Mutating a nanobody against Arachidicoccus inorganic pyrophosphatase

The target was inorganic pyrophosphatase from Arachidicoccus, an enzyme that hydrolyses pyrophosphate to phosphate. The binder was a nanobody of 120 residues.

Target sequence: MIKTTQVLHPWHGVETGKNAPEFVNCVVEIPQGSRSKYEIDKASGLLKLDRVIYSSFHYPANYGFIPQTYGDDKDPLDILIISSMTIQPMCIVEAKVIGVMQMLDGGEGDDKIIGVAANDPAINYYENIEELPKHFFSELRHFFEQYKVLEKKTVKVEEFGNKQQALGIIKEAMESYHKLFTEEK

Starting nanobody sequence: QVQLQESGGGLVQPGGSLRLSCTASESLSSFYRMGWYRQISGKERELVARIKTSRDKTDYSDSVKGRFTITRDNTKNTVYLQMNSLKRGDTAVYYCNAIRFRGSSDEDIWGQGTQVTVSS

The site included a helical stretch of the target from Gln164 to Glu172, strand residues Gln102 to Leu104 and Glu158, and loop residues including Lys18 to Glu22, Asp72, Asp111 and Asn162. Numbering runs sequentially along each chain and follows no antibody scheme. Each trial was made on the best design up to that point, called the parent sequence, and compared with it. All structures and outcomes came from computational prediction, and none was confirmed by experiment.

1. S29T, in CDR1, left the modelled interface about as good as before. The binder's Ser29 had formed a backbone hydrogen bond with the target's loop residue Asn162, and Thr29 kept it. Threonine adds only a methyl group, which the position apparently accommodated. In CDR2, Lys52 gained packing against the target's Glu172 and Ser54 against Ile169, without evident benefit. The starting design remained the parent sequence.

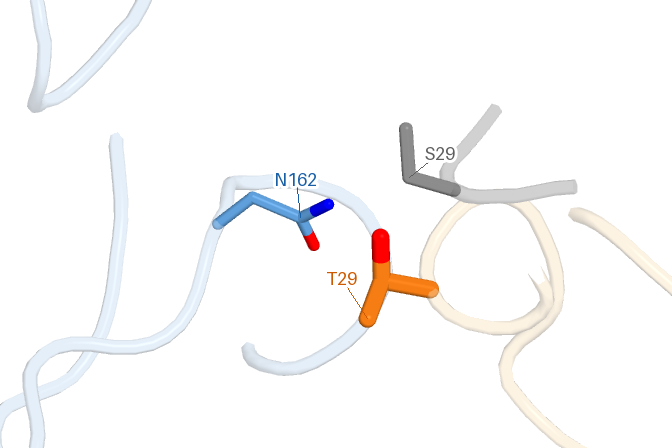
S29T beside the target's Asn162, with the old side chain in grey, the new one in orange and the target in blue. Only one of the repeated predictions is pictured each time, with dashes for its possible hydrogen bonds; the discussion ignores those that don't recur across predictions.

2. F101Y/R102I, in CDR3, gave a better predicted binder. Like the phenylalanine before it, Tyr101 lay against the target's Leu167, Gly168 and Lys171 and made a backbone hydrogen bond with Gln164. The binder's Arg102 had only grazed the target's Glu22, and Ile102 found no lasting partner. The salt bridge from the binder's Asp106 to the target's Lys171 was lost. These contacts did not explain the gain, and neither mutation could be credited alone. Both entered the parent sequence.

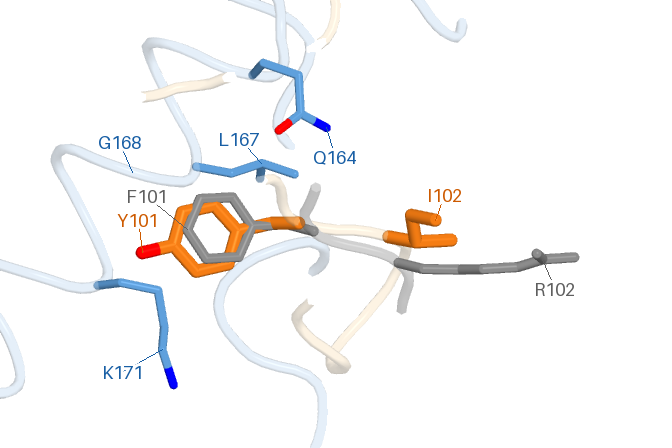
F101Y/R102I with the target's Gln164, Leu167, Gly168 and Lys171.

3. With Y32F/R55D, the modelled interface deteriorated sharply, and the nanobody could no longer be placed reliably. In the parent, Tyr32 of CDR1 had rested on the target's Gln165, Gly168 and Glu172 and hydrogen-bonded to Glu172, a bond that phenylalanine cannot make. Arg55 of CDR2 had formed salt bridges with the target's Asp111 and Glu158 and a hydrogen bond to the backbone of Met103. Aspartate would bring a negative charge to that acidic patch, so repulsion was a plausible cause, although the mutations were not tested separately. The pair was discarded.

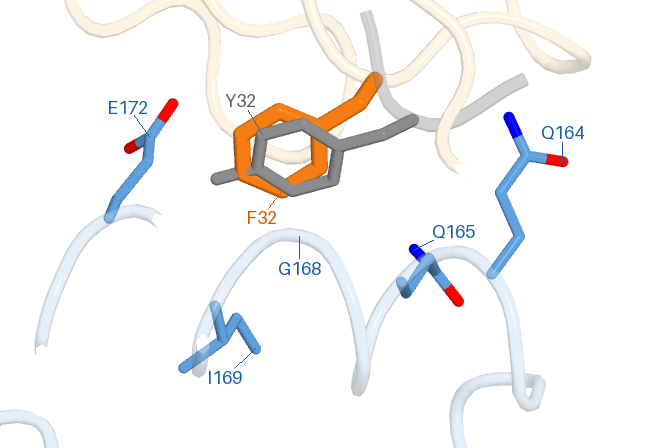
Y32F with the target's Gln164, Gln165, Gly168, Ile169 and Glu172.

4. R100I produced a much poorer predicted binder, for which no dependable binding pose emerged. Arg100, in CDR3, had made only marginal contact with the target's Gln164, too little to account for so large an effect. It may have supported the shape of the loop or contributed a useful positive charge, and isoleucine may have been unable to do the same. Arg100 stayed in the parent sequence.

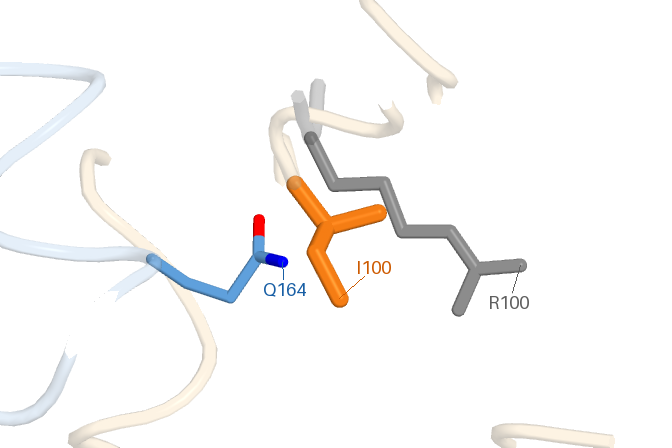
R100I near the target's Gln164.

5. The S29F variant was expected to be a far weaker binder, and its position on the target was uncertain. The binder's Ser29 had reached the target's Asn162 through a backbone hydrogen bond, which phenylalanine could in principle also make. Since threonine had been tolerated, the likelier problem was bulk: an aromatic ring might have crowded the interface or reshaped CDR1. Serine was retained.

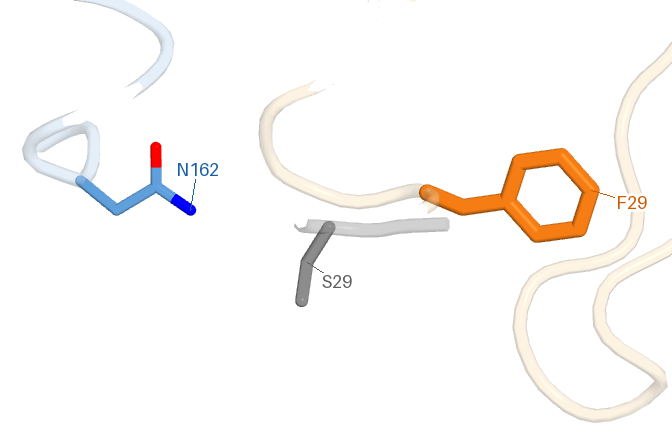
S29F laid onto the parent's pose, beside the target's Asn162.

6. T53F improved the modelled interface. The binder's Thr53, in CDR2, had only brushed the target's Gln165 on the helix, and Phe53 did no more than that. The larger, more hydrophobic side chain might have steadied the loop that carries Ser54 and Arg55, but the contacts themselves offered no explanation. Phe53 became part of the parent sequence.

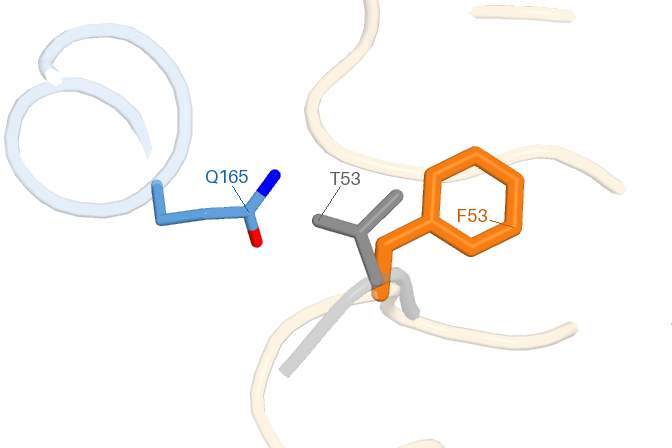
T53F next to the target's Gln165.

7. S54A/Y101I was expected to be a stronger binder. The binder's Ser54 had hydrogen-bonded to the target's Gln102 and made a backbone hydrogen bond with Gln165, whereas Ala54 packed against Gln165 and Ile169. In CDR3, Ile101 kept the contacts with the target's Gln164, Leu167 and Lys171 and exchanged Gly168 for Pro21. Elsewhere in the binder, Phe53 settled against Gln165 and Lys52 against Glu172, while Tyr32 shifted toward Gln164 and away from Gln165 and Glu172, giving up its hydrogen bond. Closer nonpolar packing may have outweighed the lost polar bonds, though the share of each mutation was unknown. Both were carried into the parent sequence.

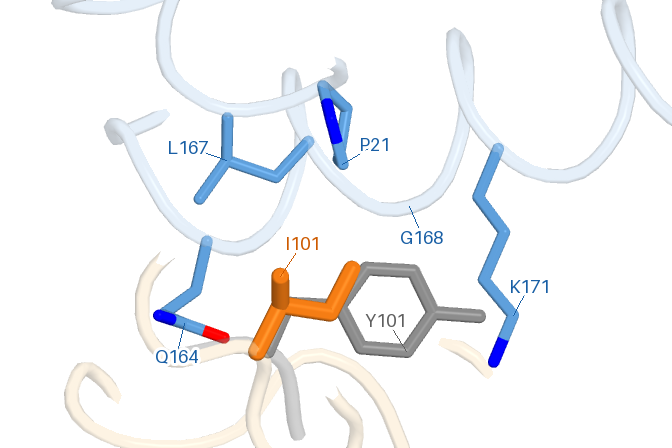
Y101I among the target's Pro21, Gln164, Leu167, Gly168 and Lys171.

8. S30N/I101Y made a poorer predicted binder. Asn30, in CDR1, was as peripheral to the target's Gln164 as serine had been. Tyr101 returned to the target's Gly168 and left Pro21. The binder's Tyr32 moved from Gln164 back to Gln165 and recovered its hydrogen bond to Glu172, and Phe31 gained a backbone hydrogen bond with Gln165. In CDR2, however, Phe53 lost its packing on the target's Gln165 and Ala54 its packing on Ile169. The added hydrogen bonds brought no net benefit, and the decline could not be assigned to either mutation. Neither was kept.

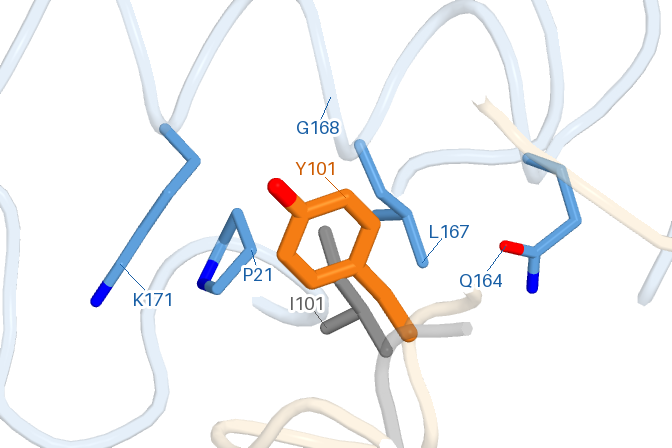
I101Y with the target's Pro21, Gln164, Leu167, Gly168 and Lys171.

9. K52W was neither a better nor a poorer predicted binder. The binder's Lys52, in CDR2, had both packed against the target's Glu172 and formed a salt bridge with it. Trp52 preserved only the packing. Either the charge pair contributed little, as is common for salt bridges exposed to water, or the broad indole ring made up for its loss. The parent sequence kept lysine.

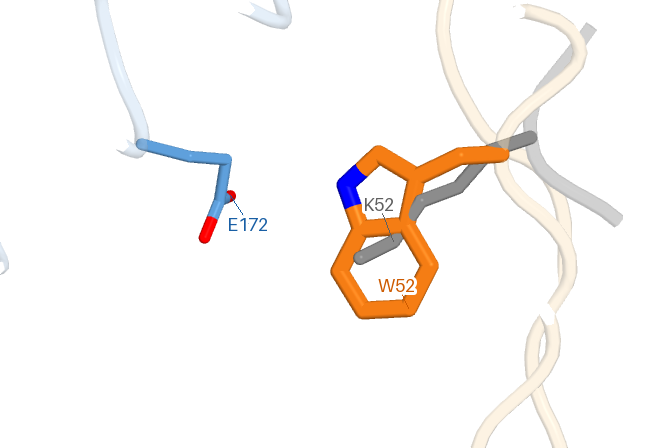
K52W against the target's Glu172.

10. After I101Y/D106E, the modelled interface was of much the same quality. Tyr101 again traded the target's Pro21 for Gly168. The binder's Asp106, in CDR3, had by this point regained its salt bridge to the target's Lys171 and also packed against it, but Glu106 held no stable contact. The binder's Tyr32 moved from Gln164 to Glu172, packing and hydrogen-bonding there, and Ser104 reached the target's Asn19. Phe53 and Ala54 lost the same packing as in trial 8, so that loss did not by itself imply a poorer predicted binder. The parent sequence was unchanged.

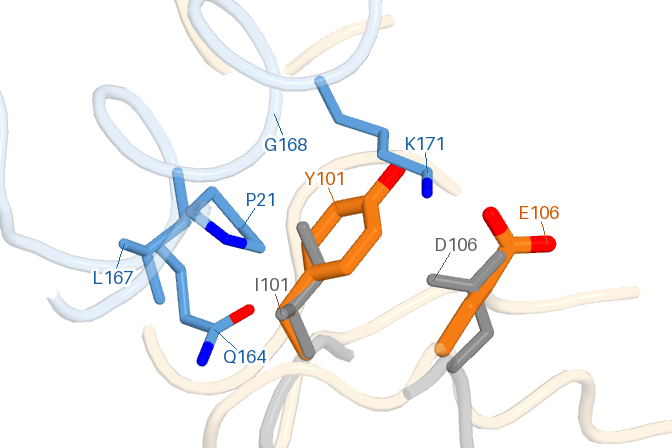
I101Y/D106E with the target's Pro21, Gln164, Leu167, Gly168 and Lys171.

11. The modelled interface deteriorated with I101Y/S105E. Position 105 of CDR3 had no persistent contact with the target as either serine or glutamate. Tyr101 lay on the target's Gly168 in place of Pro21, and the binder's Phe31 and Tyr32 rearranged as in trial 8. Packing was lost between the binder's Lys52 and the target's Glu172, and between Phe53 and Gln165. An extra negative charge may have been unfavourable near a site with several acidic residues, but its effect was not separated from that of the tyrosine. Both mutations were dropped.

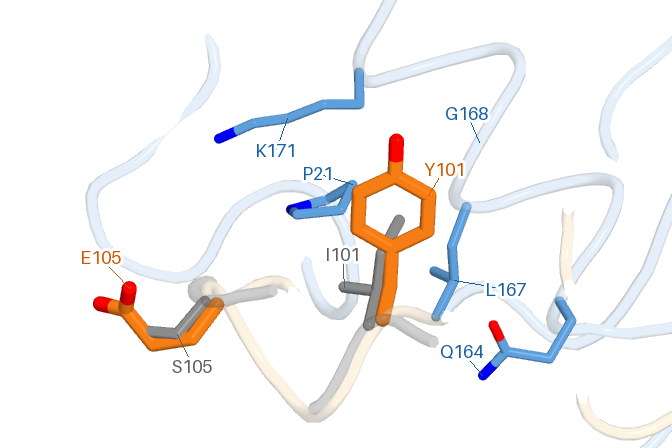
I101Y/S105E with the target's Pro21, Gln164, Leu167, Gly168 and Lys171.

12. G103S was expected to be a weaker binder. The binder's Gly103, in CDR3, had made a backbone hydrogen bond with the target's Glu22. Ser103 lost it and only skimmed Ala20, Pro21 and Glu22, while the neighbouring Ile101 came away from Pro21. Along the target's helix, Tyr32 exchanged packing on Gln164 for a hydrogen bond to Glu172, and Phe53 exchanged packing on Gln165 for a backbone hydrogen bond. Glycine's small size and flexible backbone may have helped CDR3 fit this target loop while position 101 was isoleucine. Gly103 was retained.

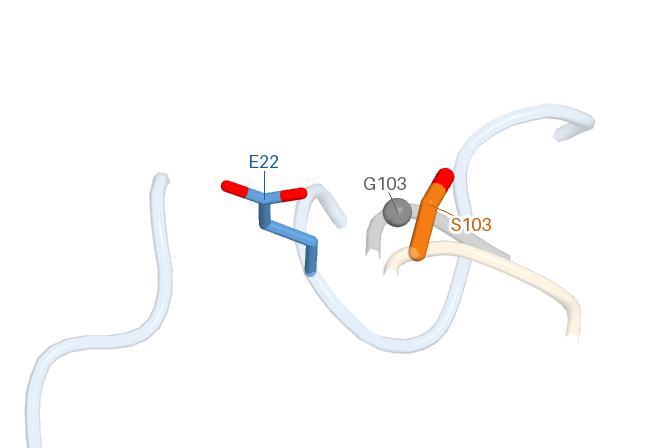
G103S beside the target's Glu22.

13. S29L/G103Y yielded a markedly poorer predicted binder. Leu29 preserved the backbone hydrogen bond with the target's Asn162, but Tyr103 lost the one with Glu22 and hardly reached that residue. The binder's Phe53 again replaced packing on the target's Gln165 with a backbone hydrogen bond. Phenylalanine at 29 and serine at 103 had each been unfavourable alone, so either of the new, larger side chains could have contributed. The pair was not adopted.

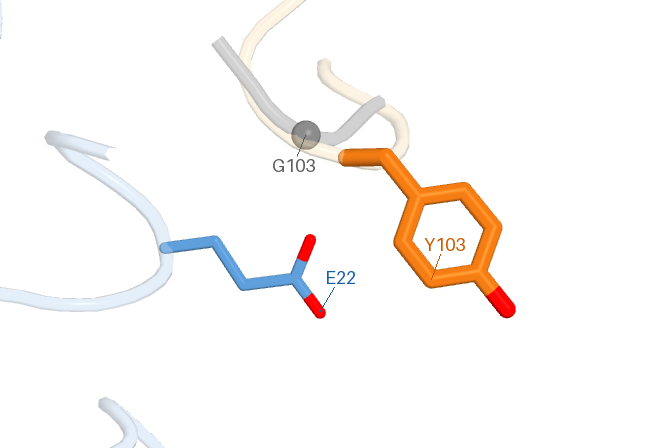
G103Y near the target's Glu22.

14. D106E alone left the predicted binding essentially unchanged. The binder's Glu106 still packed against the target's Lys171 but did not form the salt bridge that aspartate had made, which suggested that this charge pair was dispensable. The result also implied that I101Y had been roughly neutral in trial 10, unless the two mutations influenced each other. Asp106 remained in the parent sequence.

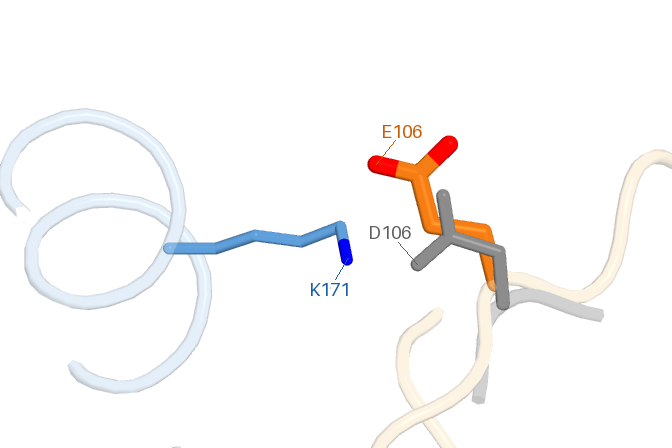
D106E against the target's Lys171.

15. I101Y/G103H was expected to bind about as well as the parent sequence. His103 had no sustained contact with the target, and the backbone hydrogen bond to Glu22 disappeared. This time, however, Tyr101 packed against both Pro21 and Glu22 while keeping the target's Gln164, Leu167 and Lys171, and the binder's Tyr32 also reached Lys171. The tyrosine's wider coverage of the target loop may have compensated for the missing bond. Glycine at 103 was therefore not required in every context. Neither mutation was carried forward.

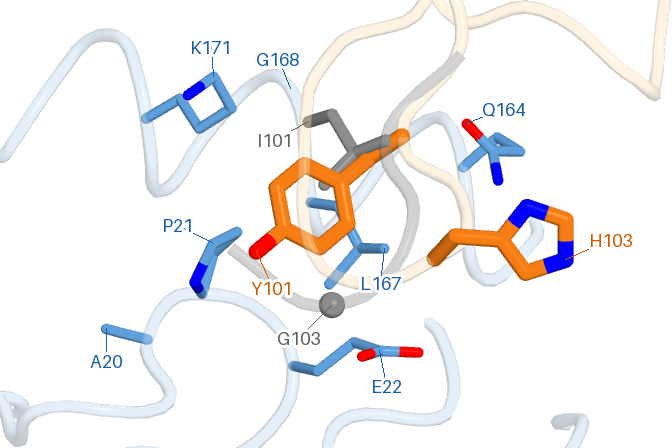
I101Y/G103H with the target's Ala20, Pro21, Glu22, Gln164, Leu167, Gly168 and Lys171.

16. S30Y/Y32R caused a large deterioration of the modelled interface, leaving no well-defined complex. The binder's Ser30 had sat at the fringe of the target's Gln164, while Tyr32 had packed on Gln164 and Gly168. A glycine leaves a flat patch on a helix that suits an aromatic ring, and a flexible, charged arginine might cover it poorly. Tyrosine at 30 also added considerable bulk to CDR1, so the cause could not be narrowed to one mutation. The parent sequence stood.

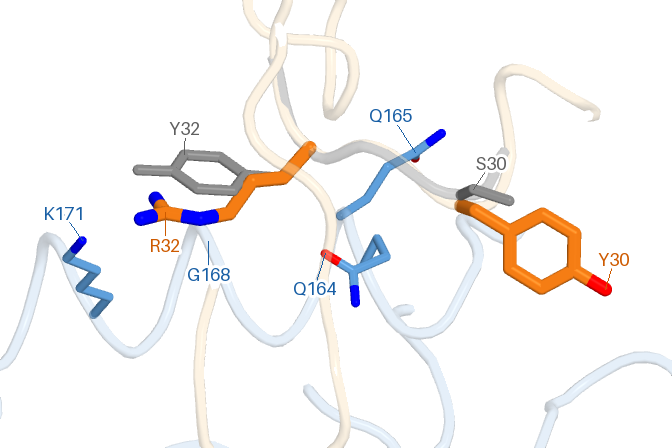
S30Y/Y32R laid onto the parent's pose, with the target's Gln164, Gln165, Gly168 and Lys171.

17. F31H gave a far poorer predicted binder, with no trustworthy placement on the target. The binder's Phe31, in CDR1, had only lightly touched the target's Gln164, so lost contacts did not explain the result. Its hydrophobic ring may have held CDR1 in shape for Ser29 and Tyr32, a role that the smaller, more polar histidine might not fill. Phe31 was retained.

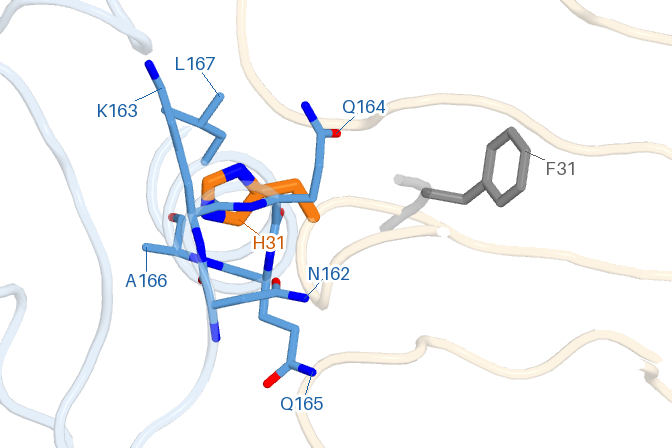
F31H laid onto the parent's pose, alongside the target's Asn162 to Leu167.

The best design overall was the one from trial 7, which differed from the start by T53F/S54A/F101I/R102I. It was a far better predicted binder than the starting nanobody, although confidence in its modelled interface was only moderate.

Final nanobody sequence: QVQLQESGGGLVQPGGSLRLSCTASESLSSFYRMGWYRQISGKERELVARIKFARDKTDYSDSVKGRFTITRDNTKNTVYLQMNSLKRGDTAVYYCNAIRIIGSSDEDIWGQGTQVTVSS

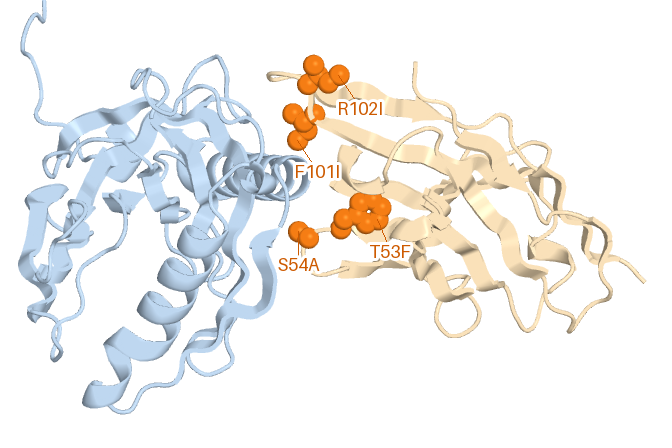
The final complex, with the target in pale blue, the binder in pale orange and the side chains that differ from the start as orange spheres.

Taken together, the predictions favoured a binder that covered the target's helix from Gln164 to Glu172 with aromatic and nonpolar side chains. Tyr32 lay on the target's Gln164 and Gly168, Phe53 on Gln165, Ala54 on Gln165 and Ile169, and Ile101 between Leu167, Lys171 and Pro21. Position 101 appeared to accept either isoleucine or tyrosine, depending on the accompanying mutations. Ile102 made no lasting contact when introduced, and its own contribution was unresolved.

Around that core, the predictions favoured keeping the positively charged Arg55 against the target's Asp111 and Glu158, though it was never mutated alone. The binder's Lys57 also paired with the target's Asp72, but went untested. The salt bridges from Lys52 to Glu172 and from Asp106 to Lys171 could each be given up with little predicted change. Small residues were preferred at the backbone contacts: serine or threonine at 29, facing the target's Asn162, and glycine at 103, facing Glu22, with histidine tolerated there alongside Tyr101.

The predictions argued against bulky side chains at 29, serine at 103, and the paired mutations that removed Tyr32 or reversed the charge at 55. They also favoured leaving Phe31 and Arg100 in place, since the replacement tried at each was very costly in the models even though neither residue made much contact with the target.